# A nanobody against the oxidoreductase YwqN

Nonpolar side chains gain by escaping water, while polar ones pay for burial unless they find a hydrogen-bond partner. A binder must satisfy both kinds at this site on YwqN, a putative NAD(P)H-dependent FMN-containing oxidoreductase from the Terrabacteria group, where a partly hydrophobic helix lies beside strands and charged loops. All structures and binding changes here are computed, not measured.

Target sequence: MAKNIMVVTGTVRKTGNSVMLANAFVKGARHSGNAIQKVEASNRNFSPFRDKENAWRKGKPSLIEDDFNVLAPYLHVSDVLVLASPVYFGGFSGAIKIFIDNLYAYTVEHRKRNLRFSHAILLAVARDDNPDTFVGITHEFKELCRQLGIEKMDIITVPGVHERGDIDGHEALEKARELGKTIS

Starting nanobody: QVQLVESGGGSVQAGGSLRLSCAASGRTKSIPLMAWFRQAPGKERENVAVIDTITGNTYYAESVKGRFTISRDNAKNTVYLQMNSLKPEDTAVYYCAAFEGDSDGQPDFGPYMYWGQGTQVTVSS

The predicted pose of the binder on its target:
Amino acid sequence: MAKNIMVVTGTVRKTGNSVMLANAFVKGARHSGNAIQKVEASNRNFSPFRDKENAWRKGKPSLIEDDFNVLAPYLHVSDVLVLASPVYFGGFSGAIKIFIDNLYAYTVEHRKRNLRFSHAILLAVARDDNPDTFVGITHEFKELCRQLGIEKMDIITVPGVHERGDIDGHEALEKARELGKTIS
Amino acid sequence: QVQLVESGGGSVQAGGSLRLSCAASGRTKSIPLMAWFRQAPGKERENVAVIDTITGNTYYAESVKGRFTISRDNAKNTVYLQMNSLKPEDTAVYYCAAFEGDSDGQPDFGPYMYWGQGTQVTVSS
């Protein structure tokens, strides 16, 4: 059965190792006939309470693509959540962390029932060779899943990738692709 | 580019029904998700219903669940909102929205919203 998969990436400007890992996953998931929805968090305004005026107040409906409220319809129909992030200071990139913080609204039960996520996947990369660099991001990911009621989790971590493209040829790309193929 | 045109709005007495249509044109093969929003005078725009045209997944706001049905005719690139048991509180401008995903094959392409110009629905008591 085809699944709707939301893939959230968060890099500032460059295709990085985490995006390459996400793309490998996407290739596998698409091969298995799933619907893929990609969100690049770094170019989104995810605060519904920011000070700037938006088109909603002015009656013009053409501009809300950067607002988390614009993404909520997407969330409400997605079956699988994929977070692809580099490790910054032991955690998610800032852009992805802002996305995650906005999911906090769904920790109350009546809003949690609006979500369909049954499976969450973490795809994390780090320049540090030490696997312990992933302890923090992994812990936060599991806590997110626990609070949103998502029991099925998969995690792929890739240490030792520093420069853009270092992950090219890495066995983790095939692991991500194979994981994507398993979604059905 | 995707263009969205809504139709089917109008005035109806409470308890009545209306069916809204939203015809999509342009680069429509890349639009996996479509939705209806509404905005009443003096209120914020709210999502009413969503449909994923690939998986068939739907979502309805609690205020319309059981009364409204979203559907799509993929051959016509048209989305419908069947609104039954209408209430004065449903009075609003209804907007069709389309969300572009990775269906264009662009790896960094996130969800983008396209909006129609809206159609007025007025429900009198």
């Amino acid at each position: 059965m085809a699944k709707n998969i939301m893939v959230v990436t968060g890099t500032v400007r460059k295709t990085g190792n985490s995006v390459m890992l996400a793309n490998a996953f996407v290739k596998g998931a698409r091969h298995s006939g799933n619907a893929i929805q990609k969100v690049e968090a770094s170019n989104r305004n995810f605060s519904p309470f920011r000070d700037k005026e938006n088109a909603w107040r002015k009656g013009k409906p053409s501009l809300i693509e950067d607002d988390f409220n614009v993404l909520a319809p997407y969330l409400h129909v997605s079956d699988v959540l994929v977070l692809a992030s580099p490790v910054y200071f032991g955690g998610f990139s800032g852009a992805i962390k802002i996305f995650i913080d906005n999911l906090y609204a769904y920790t109350v039960e009546h809003r949690k029932r609006n979500l369909r996520f049954s499976h969450a996947i973490l795809l994390a990369v780090a320049r540090d060779d030490n696997p312990d660099t992933f302890v923090g991001i992994t812990h936060e990911f599991k806590e997110l899943c626990r609070q949103l009621g998502i029991e099925k989790m998969d995690i792929i971590t890739v240490p030792g990738v520093h420069e853009r493209g270092d992950i090219d040829g890495h066995e983790a790309l095939e692991k991500a692709r194979e994981l994507g193929k398993t979604i059905s | 580019q995707v263009q969205l045109v809504e139709s089917g709005g109008g005035s109806v007495q409470a308890g009545g029904s209306l069916r809204l249509s939203c015809a999509a044109s342009g680069r429509t093969k890349s639009i996996p998700l479509m939705a209806w929003f509404r905005q009443a005078p003096g209120k914020e725009r709210e999502n009413v219903a969503v449909i994923d045209t690939i998986t068939g997944n739907t979502y309805y706001a609690e205020s319309v669940k059981g009364r409204f049905t979203i559907s799509r005719d993929n051959a016509k690139n048209t989305v419908y909102l069947q609104m039954n048991s209408l209430k004065p509180e449903d009075t609003a401008v209804y907007y069709c929205a389309a969300f572009e995903g990775d269906s264009d094959g662009q790896p960094d392409f996130g969800p983008y919203m396209y909006w129609g110009q809206g159609t007025q629905v007025t429900v009198s008591s």

Numbering runs sequentially along each chain, with no antibody scheme. Each round makes substitutions in the template, the best design so far, and is judged against it.

## The strands and the helix face

Problem 1. Binder Thr55, in CDR2, rests against the target's Ala2, Lys3 and Asn4. Does the T55Y variant gain or lose predicted affinity?

Solution. It loses a great deal, and no reliable binding arrangement emerges. Threonine is compact, and a large aromatic ring probably fits poorly against this N-terminal segment.

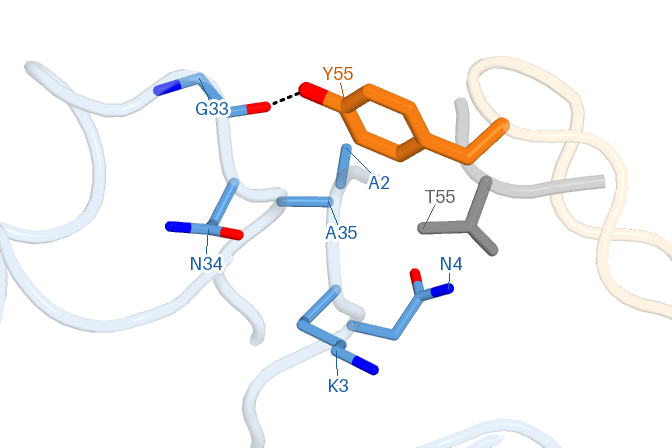
T55Y near target Ala2, Lys3, Asn4 and Ala35, with the old side chain gray, the new one orange and the target's residues blue. The close-ups each come from a single predicted structure, whose polar contacts are dashed; a bond that most other predictions lack is treated as absent in the text.

Problem 2. Binder Gly101, in CDR3, only grazes the target's Gln37. A colleague expects G101T to bind more poorly. Do the predictions agree?

Solution. No, it is predicted to bind more strongly, and it becomes the template. Thr101 brushes the target's Gln37 and Tyr74, while binder Asn57 gains a hydrogen bond to target Asn4. Such light contact explains little, though replacing flexible glycine may steady the loop.

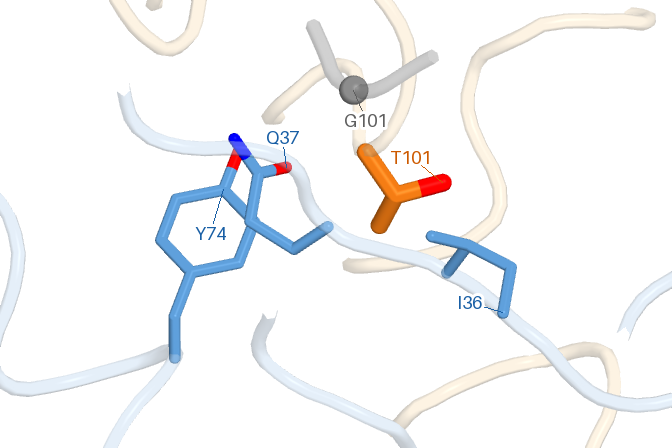
G101T beside target Ile36, Gln37 and Tyr74.

Problem 3. Binder Tyr59, in CDR2, lies against the target's His76 and Asn114. In deciding which designs to keep, should we expect Y59I to bind worse?

Solution. Yes, far worse, with no dependable model of the complex. Isoleucine is hydrophobic but lacks the reach and flat face that probably let tyrosine cover these polar side chains.

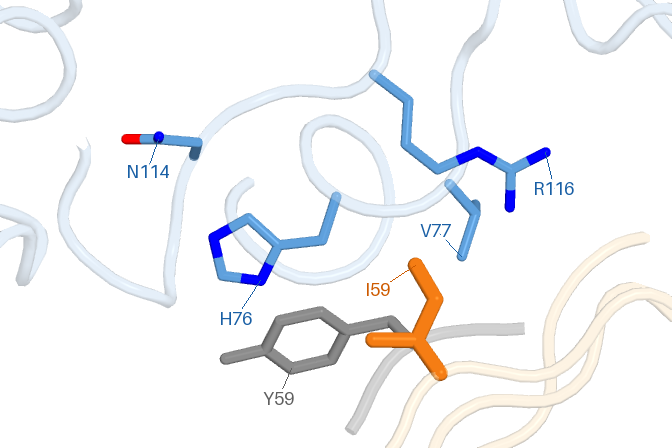
Y59I with target His76, Val77, Asn114 and Arg116.

Problem 4. Binder Leu33, in CDR1, sits against Tyr74 on the target's helix. Would predicted binding be better or worse after L33V?

Solution. Much worse, and the binder's placement becomes uncertain. Valine is shorter and branches nearer the backbone, so it may fail to reach the ring.

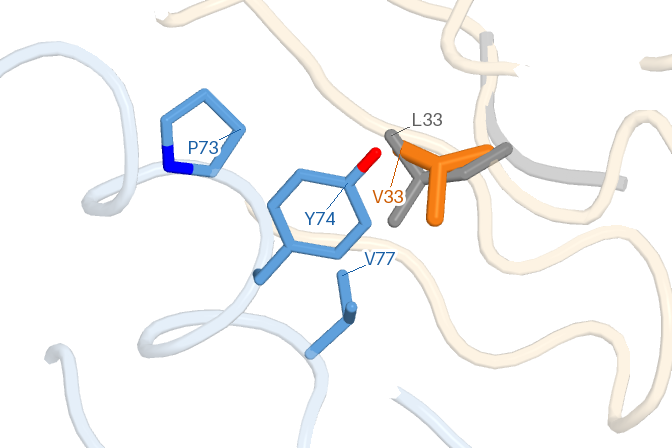
L33V laid onto the earlier design's pose, with target Pro73, Tyr74 and Val77.

## CDR2 and its polar neighbours

Problem 5. Binder Asn57, in CDR2, hydrogen-bonds to the target's Asn4, Asp79, Arg116 and Val77 backbone. Binder Tyr59 covers target His76 and Asn114, and binder Thr101 skims target Gln37 and Tyr74. Does N57Y/Y59E/T101R raise or lower predicted affinity?

Solution. It lowers it sharply, leaving no trustworthy complex. Removing an amide and a ring that both engage the target is plausibly costly, but no single substitution can be blamed from this round.

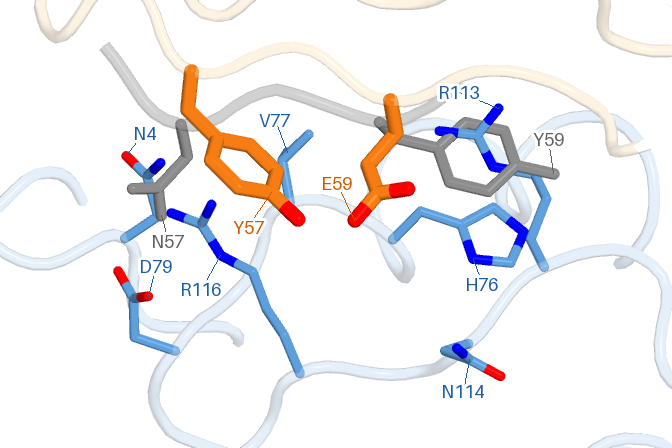
N57Y/Y59E with target Asn4, His76, Val77, Asp79, Asn114 and Arg116.

Problem 6. Y59S replaces the binder's ring against target His76 and Asn114 with a small hydroxyl side chain. Is a colleague right to expect weaker binding?

Solution. Yes, predicted binding is far weaker, with no settled orientation. Neither serine's hydroxyl nor isoleucine's hydrophobic bulk stands in for tyrosine, which suggests that the ring's size and shape matter.

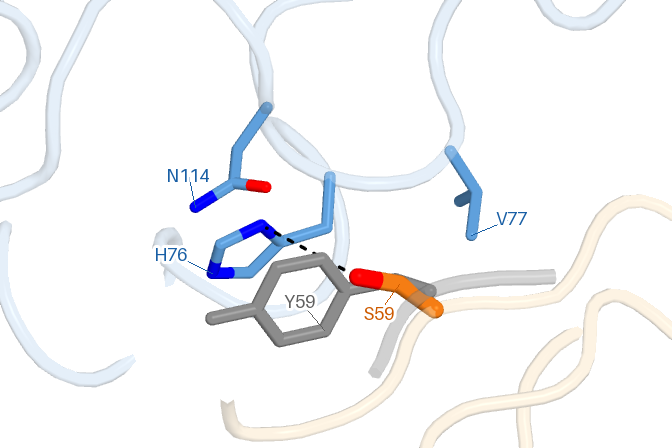
Y59S near target His76, Val77 and Asn114.

Problem 7. N57Y alone replaces the binder's amide among the target's Asn4, Val77, Asp79 and Arg116. Should we expect it to bind worse than the template?

Solution. Yes, much worse, and it cannot be placed with confidence. This substitution could by itself account for round 5. A compact amide both donates and accepts hydrogen bonds, whereas tyrosine probably holds its hydroxyl too far out for the same partners.

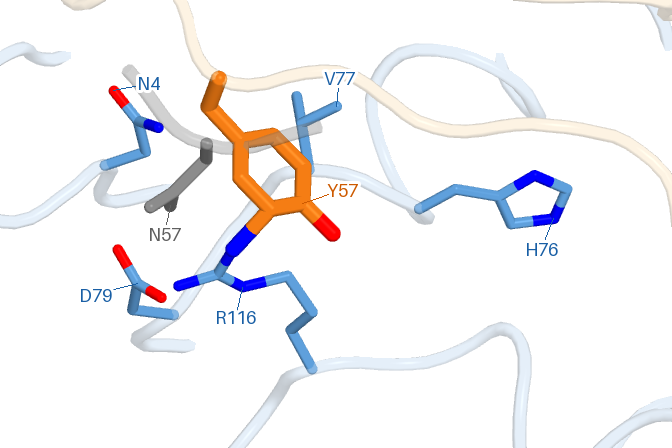
N57Y among target Asn4, His76, Val77, Asp79 and Arg116.

Problem 8. Binder Thr58, in CDR2, has only glancing contact with the target's Val77 and Arg116. Is modelled binding better or worse after T58S?

Solution. Neither; it should be similar, so the template stays. Ser58 keeps the same faint contacts, although the binder shifts and its Pro111 leaves target Tyr74. The lost methyl group apparently contributes little.

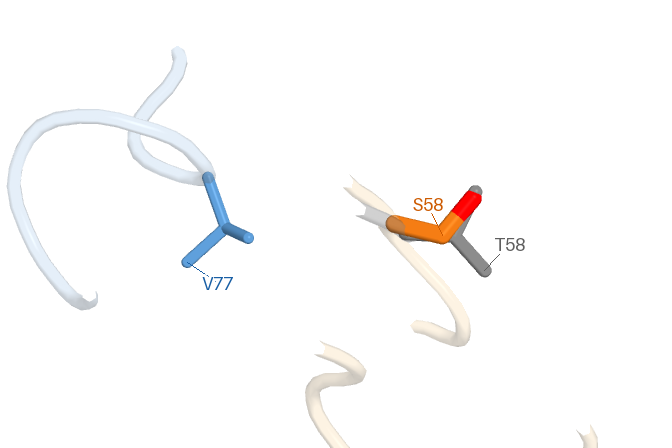
T58S beside target Val77.

Problem 9. In the template, binder Thr55 fits against the target's Ala2, Lys3 and Asn4 and also hydrogen-bonds to Asn4. Does T55N gain or lose predicted affinity?

Solution. It loses heavily, and no clear binding mode remains. Asparagine is polar and modest in size, yet it fares poorly, as tyrosine does. The position seems to need threonine's particular pairing of a methyl and a hydroxyl close to the backbone.

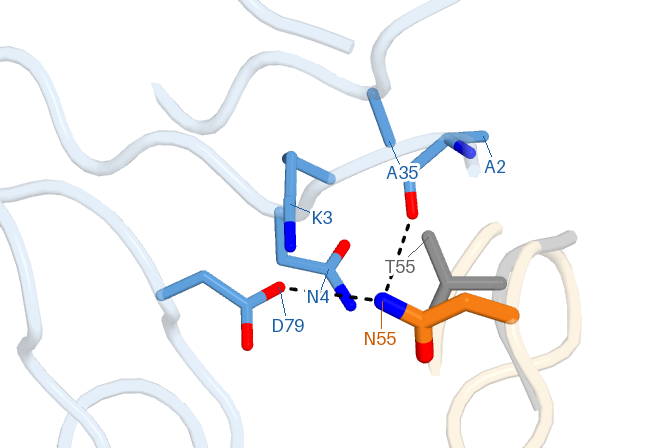
T55N with target Ala2, Lys3, Asn4, Ala35 and Asp79.

## Around the target's Tyr74 and Val77

Problem 10. Binder Leu33 leans on target Tyr74. In CDR3, Asp102 lightly touches target Arg30 and Gln37, and Phe109 grazes target Arg44. A colleague thinks L33Y/D102Q/F109V binds more poorly. Is that the prediction?

Solution. Yes, by a wide margin, and the complex is poorly defined. Leu33 has the firmest contact of the three, so crowding there is a reasonable suspicion, but the substitutions are not separated.

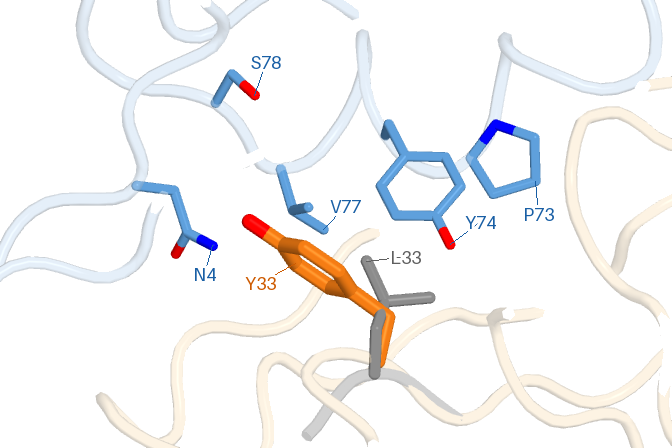
L33Y laid onto the earlier design's pose, near target Asn4, Pro73, Tyr74, Val77 and Ser78.

Problem 11. N57I puts a hydrocarbon of similar size where the binder's amide bonds to target Asn4, Asp79, Arg116 and the Val77 backbone. Should we expect worse binding?

Solution. Yes, far worse, with no convincing fit. Isoleucine's side chain cannot form hydrogen bonds and would likely leave these polar groups unpaired. Together with tyrosine, it points to a need for the amide itself.

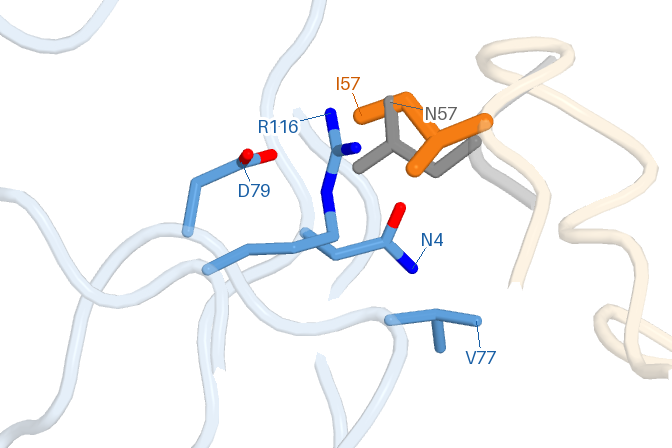
N57I laid onto the earlier design's pose, with target Asn4, Val77, Asp79 and Arg116.

Problem 12. L33W places a large indole where the binder's leucine meets target Tyr74. Would predicted binding be better or worse?

Solution. Considerably worse, and the binder has no reliable position. Both smaller and larger replacements do badly, suggesting a space against the helix that closely matches leucine.

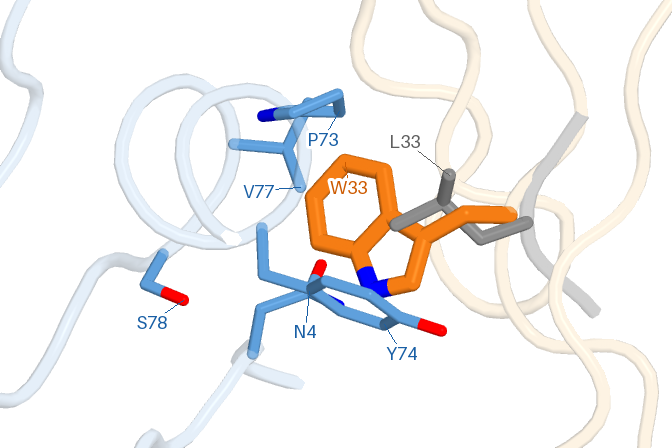
L33W laid onto the earlier design's pose, with target Asn4, Pro73, Tyr74, Val77 and Ser78.

Problem 13. Binder Val50, in CDR2, nestles against the target's Pro73 and Val77. Does V50I gain or lose predicted affinity?

Solution. It loses a large amount, and the modelled complex becomes unreliable. Isoleucine keeps the hydrophobic character and adds just one carbon, so this contact probably has no room to spare.

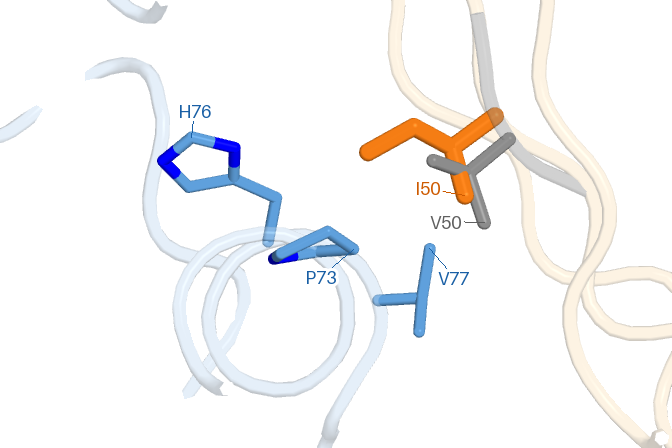
V50I against target Pro73, His76 and Val77.

## The target's Asn4 and the CDR3 loop

Problem 14. Binder Asp52, in CDR2, presses against the target's Asn4 and hydrogen-bonds to it. Is a colleague right to expect poorer binding from D52S?

Solution. No, it is predicted to bind far more strongly, and it becomes the template. Ser52 keeps the hydrogen bond without the close packing, and binder Leu33 now reaches target Val77. A small, neutral hydroxyl may supply the bond without the crowding or the cost of burying a charge.

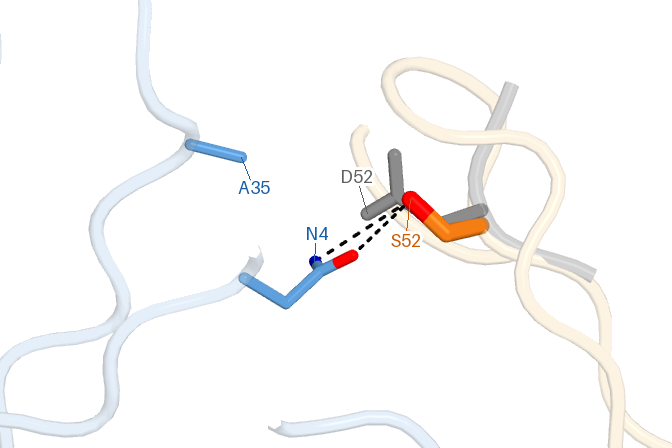
D52S beside target Asn4 and Ala35.

Problem 15. Binder Asp102 has no lasting contact with the target in this template. Should we expect D102V to bind worse?

Solution. No, about the same, so the template is unchanged. Val102 also makes no steady contact, though binder Phe109 now meets target Tyr74. A position clear of the interface can plausibly trade charge for hydrocarbon with little effect.

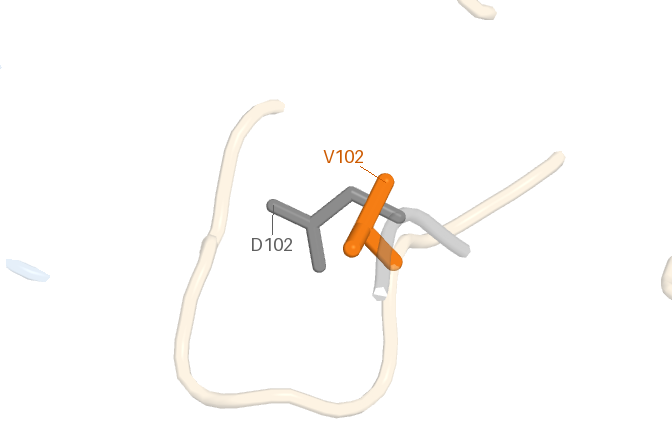
D102V, with no target residue close enough to be drawn.

Problem 16. Binder Ser52 hydrogen-bonds to the target's Asn4. Is predicted binding better or worse after S52N?

Solution. Much worse. Asn52 touches Asn4 but loses the hydrogen bond, the binder shifts, and its framework Glu44 loses a salt bridge to target Lys60. Asparagine is neutral and about as large as aspartate, so serine's advantage probably involves its small size as well as any effect of charge.

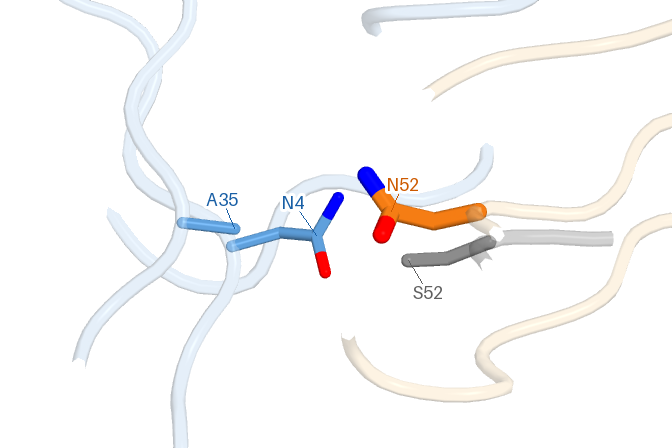
S52N beside target Asn4 and Ala35.

Problem 17. In the binder's CDR3, Pro107 rests on target Gln37 and Tyr74, while Asp102 and Gly110 make no persistent contact. Does D102V/P107G/G110F gain or lose predicted affinity?

Solution. It gains, and becomes the template. Phe110 settles among the target's Val39, Arg44, Asp67, Val70 and Leu71, and binder Asp108 gains a hydrogen bond to the backbone of target Glu40. Val102 and Gly107 make no steady contact. The ring plausibly buries a largely hydrophobic patch, and glycine may let the loop adjust. D102V alone changes little, but the other two substitutions are never tested separately, so the credit stays with the combination.

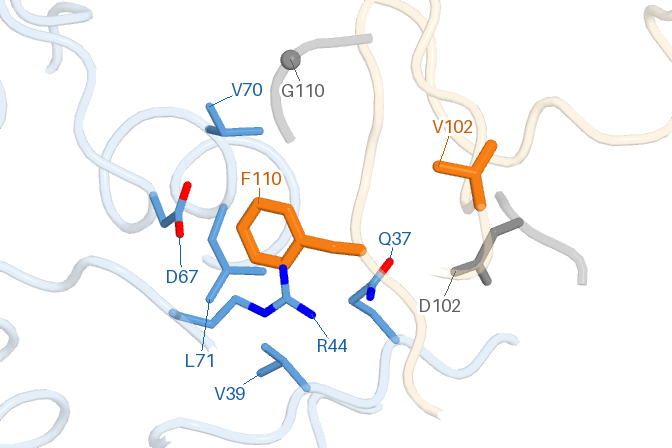
G110F/D102V, with the old binder laid onto the new pose, near target Gln37, Val39, Arg44, Asp67, Val70 and Leu71.

## The whole interface

The best design overall carries D52S/G101T/D102V/P107G/G110F. It is predicted to bind far better than the starting nanobody, with a confidently modelled interface.

Final nanobody: QVQLVESGGGSVQAGGSLRLSCAASGRTKSIPLMAWFRQAPGKERENVAVISTITGNTYYAESVKGRFTISRDNAKNTVYLQMNSLKPEDTAVYYCAAFETVSDGQGDFFPYMYWGQGTQVTVSS

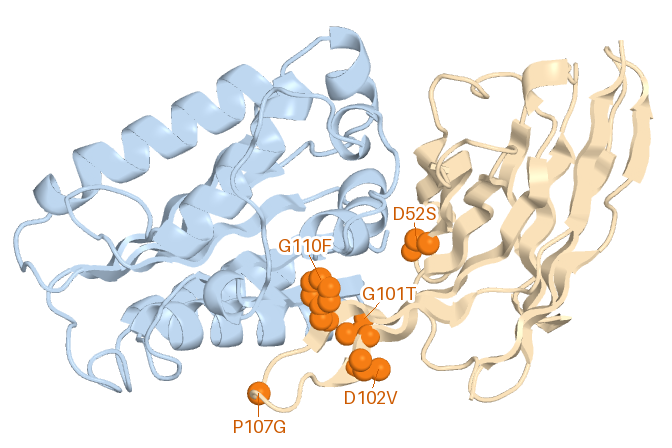
The final complex, with the target pale blue, the binder pale orange and the side chains that differ from the start as orange spheres.

Against the target's helix at Pro73, Tyr74 and Val77, the predictions favor closely fitted aliphatic side chains, binder Leu33 and Val50, with Phe99 alongside. Around the target's Asn4 they favor compact, neutral hydrogen-bonding groups: binder Ser52, Thr55 and Asn57, the last also engaging target Asp79, Arg116 and the Val77 backbone. Over the target's His76 and Asn114 they favor the ring of binder Tyr59.

CDR3 appears more adaptable. In the favored model, Thr101 hydrogen-bonds to target Gln37, Phe110 covers the patch around target Val39, Val70 and Leu71, and Asp104 and Asp108 form salt bridges with target Arg44. Binder positions 58 and 102 tolerate the single substitutions tried. The predictions argue against resizing Leu33, enlarging Val50 or Ser52, replacing Thr55 or the amide of Asn57, and removing the ring of Tyr59.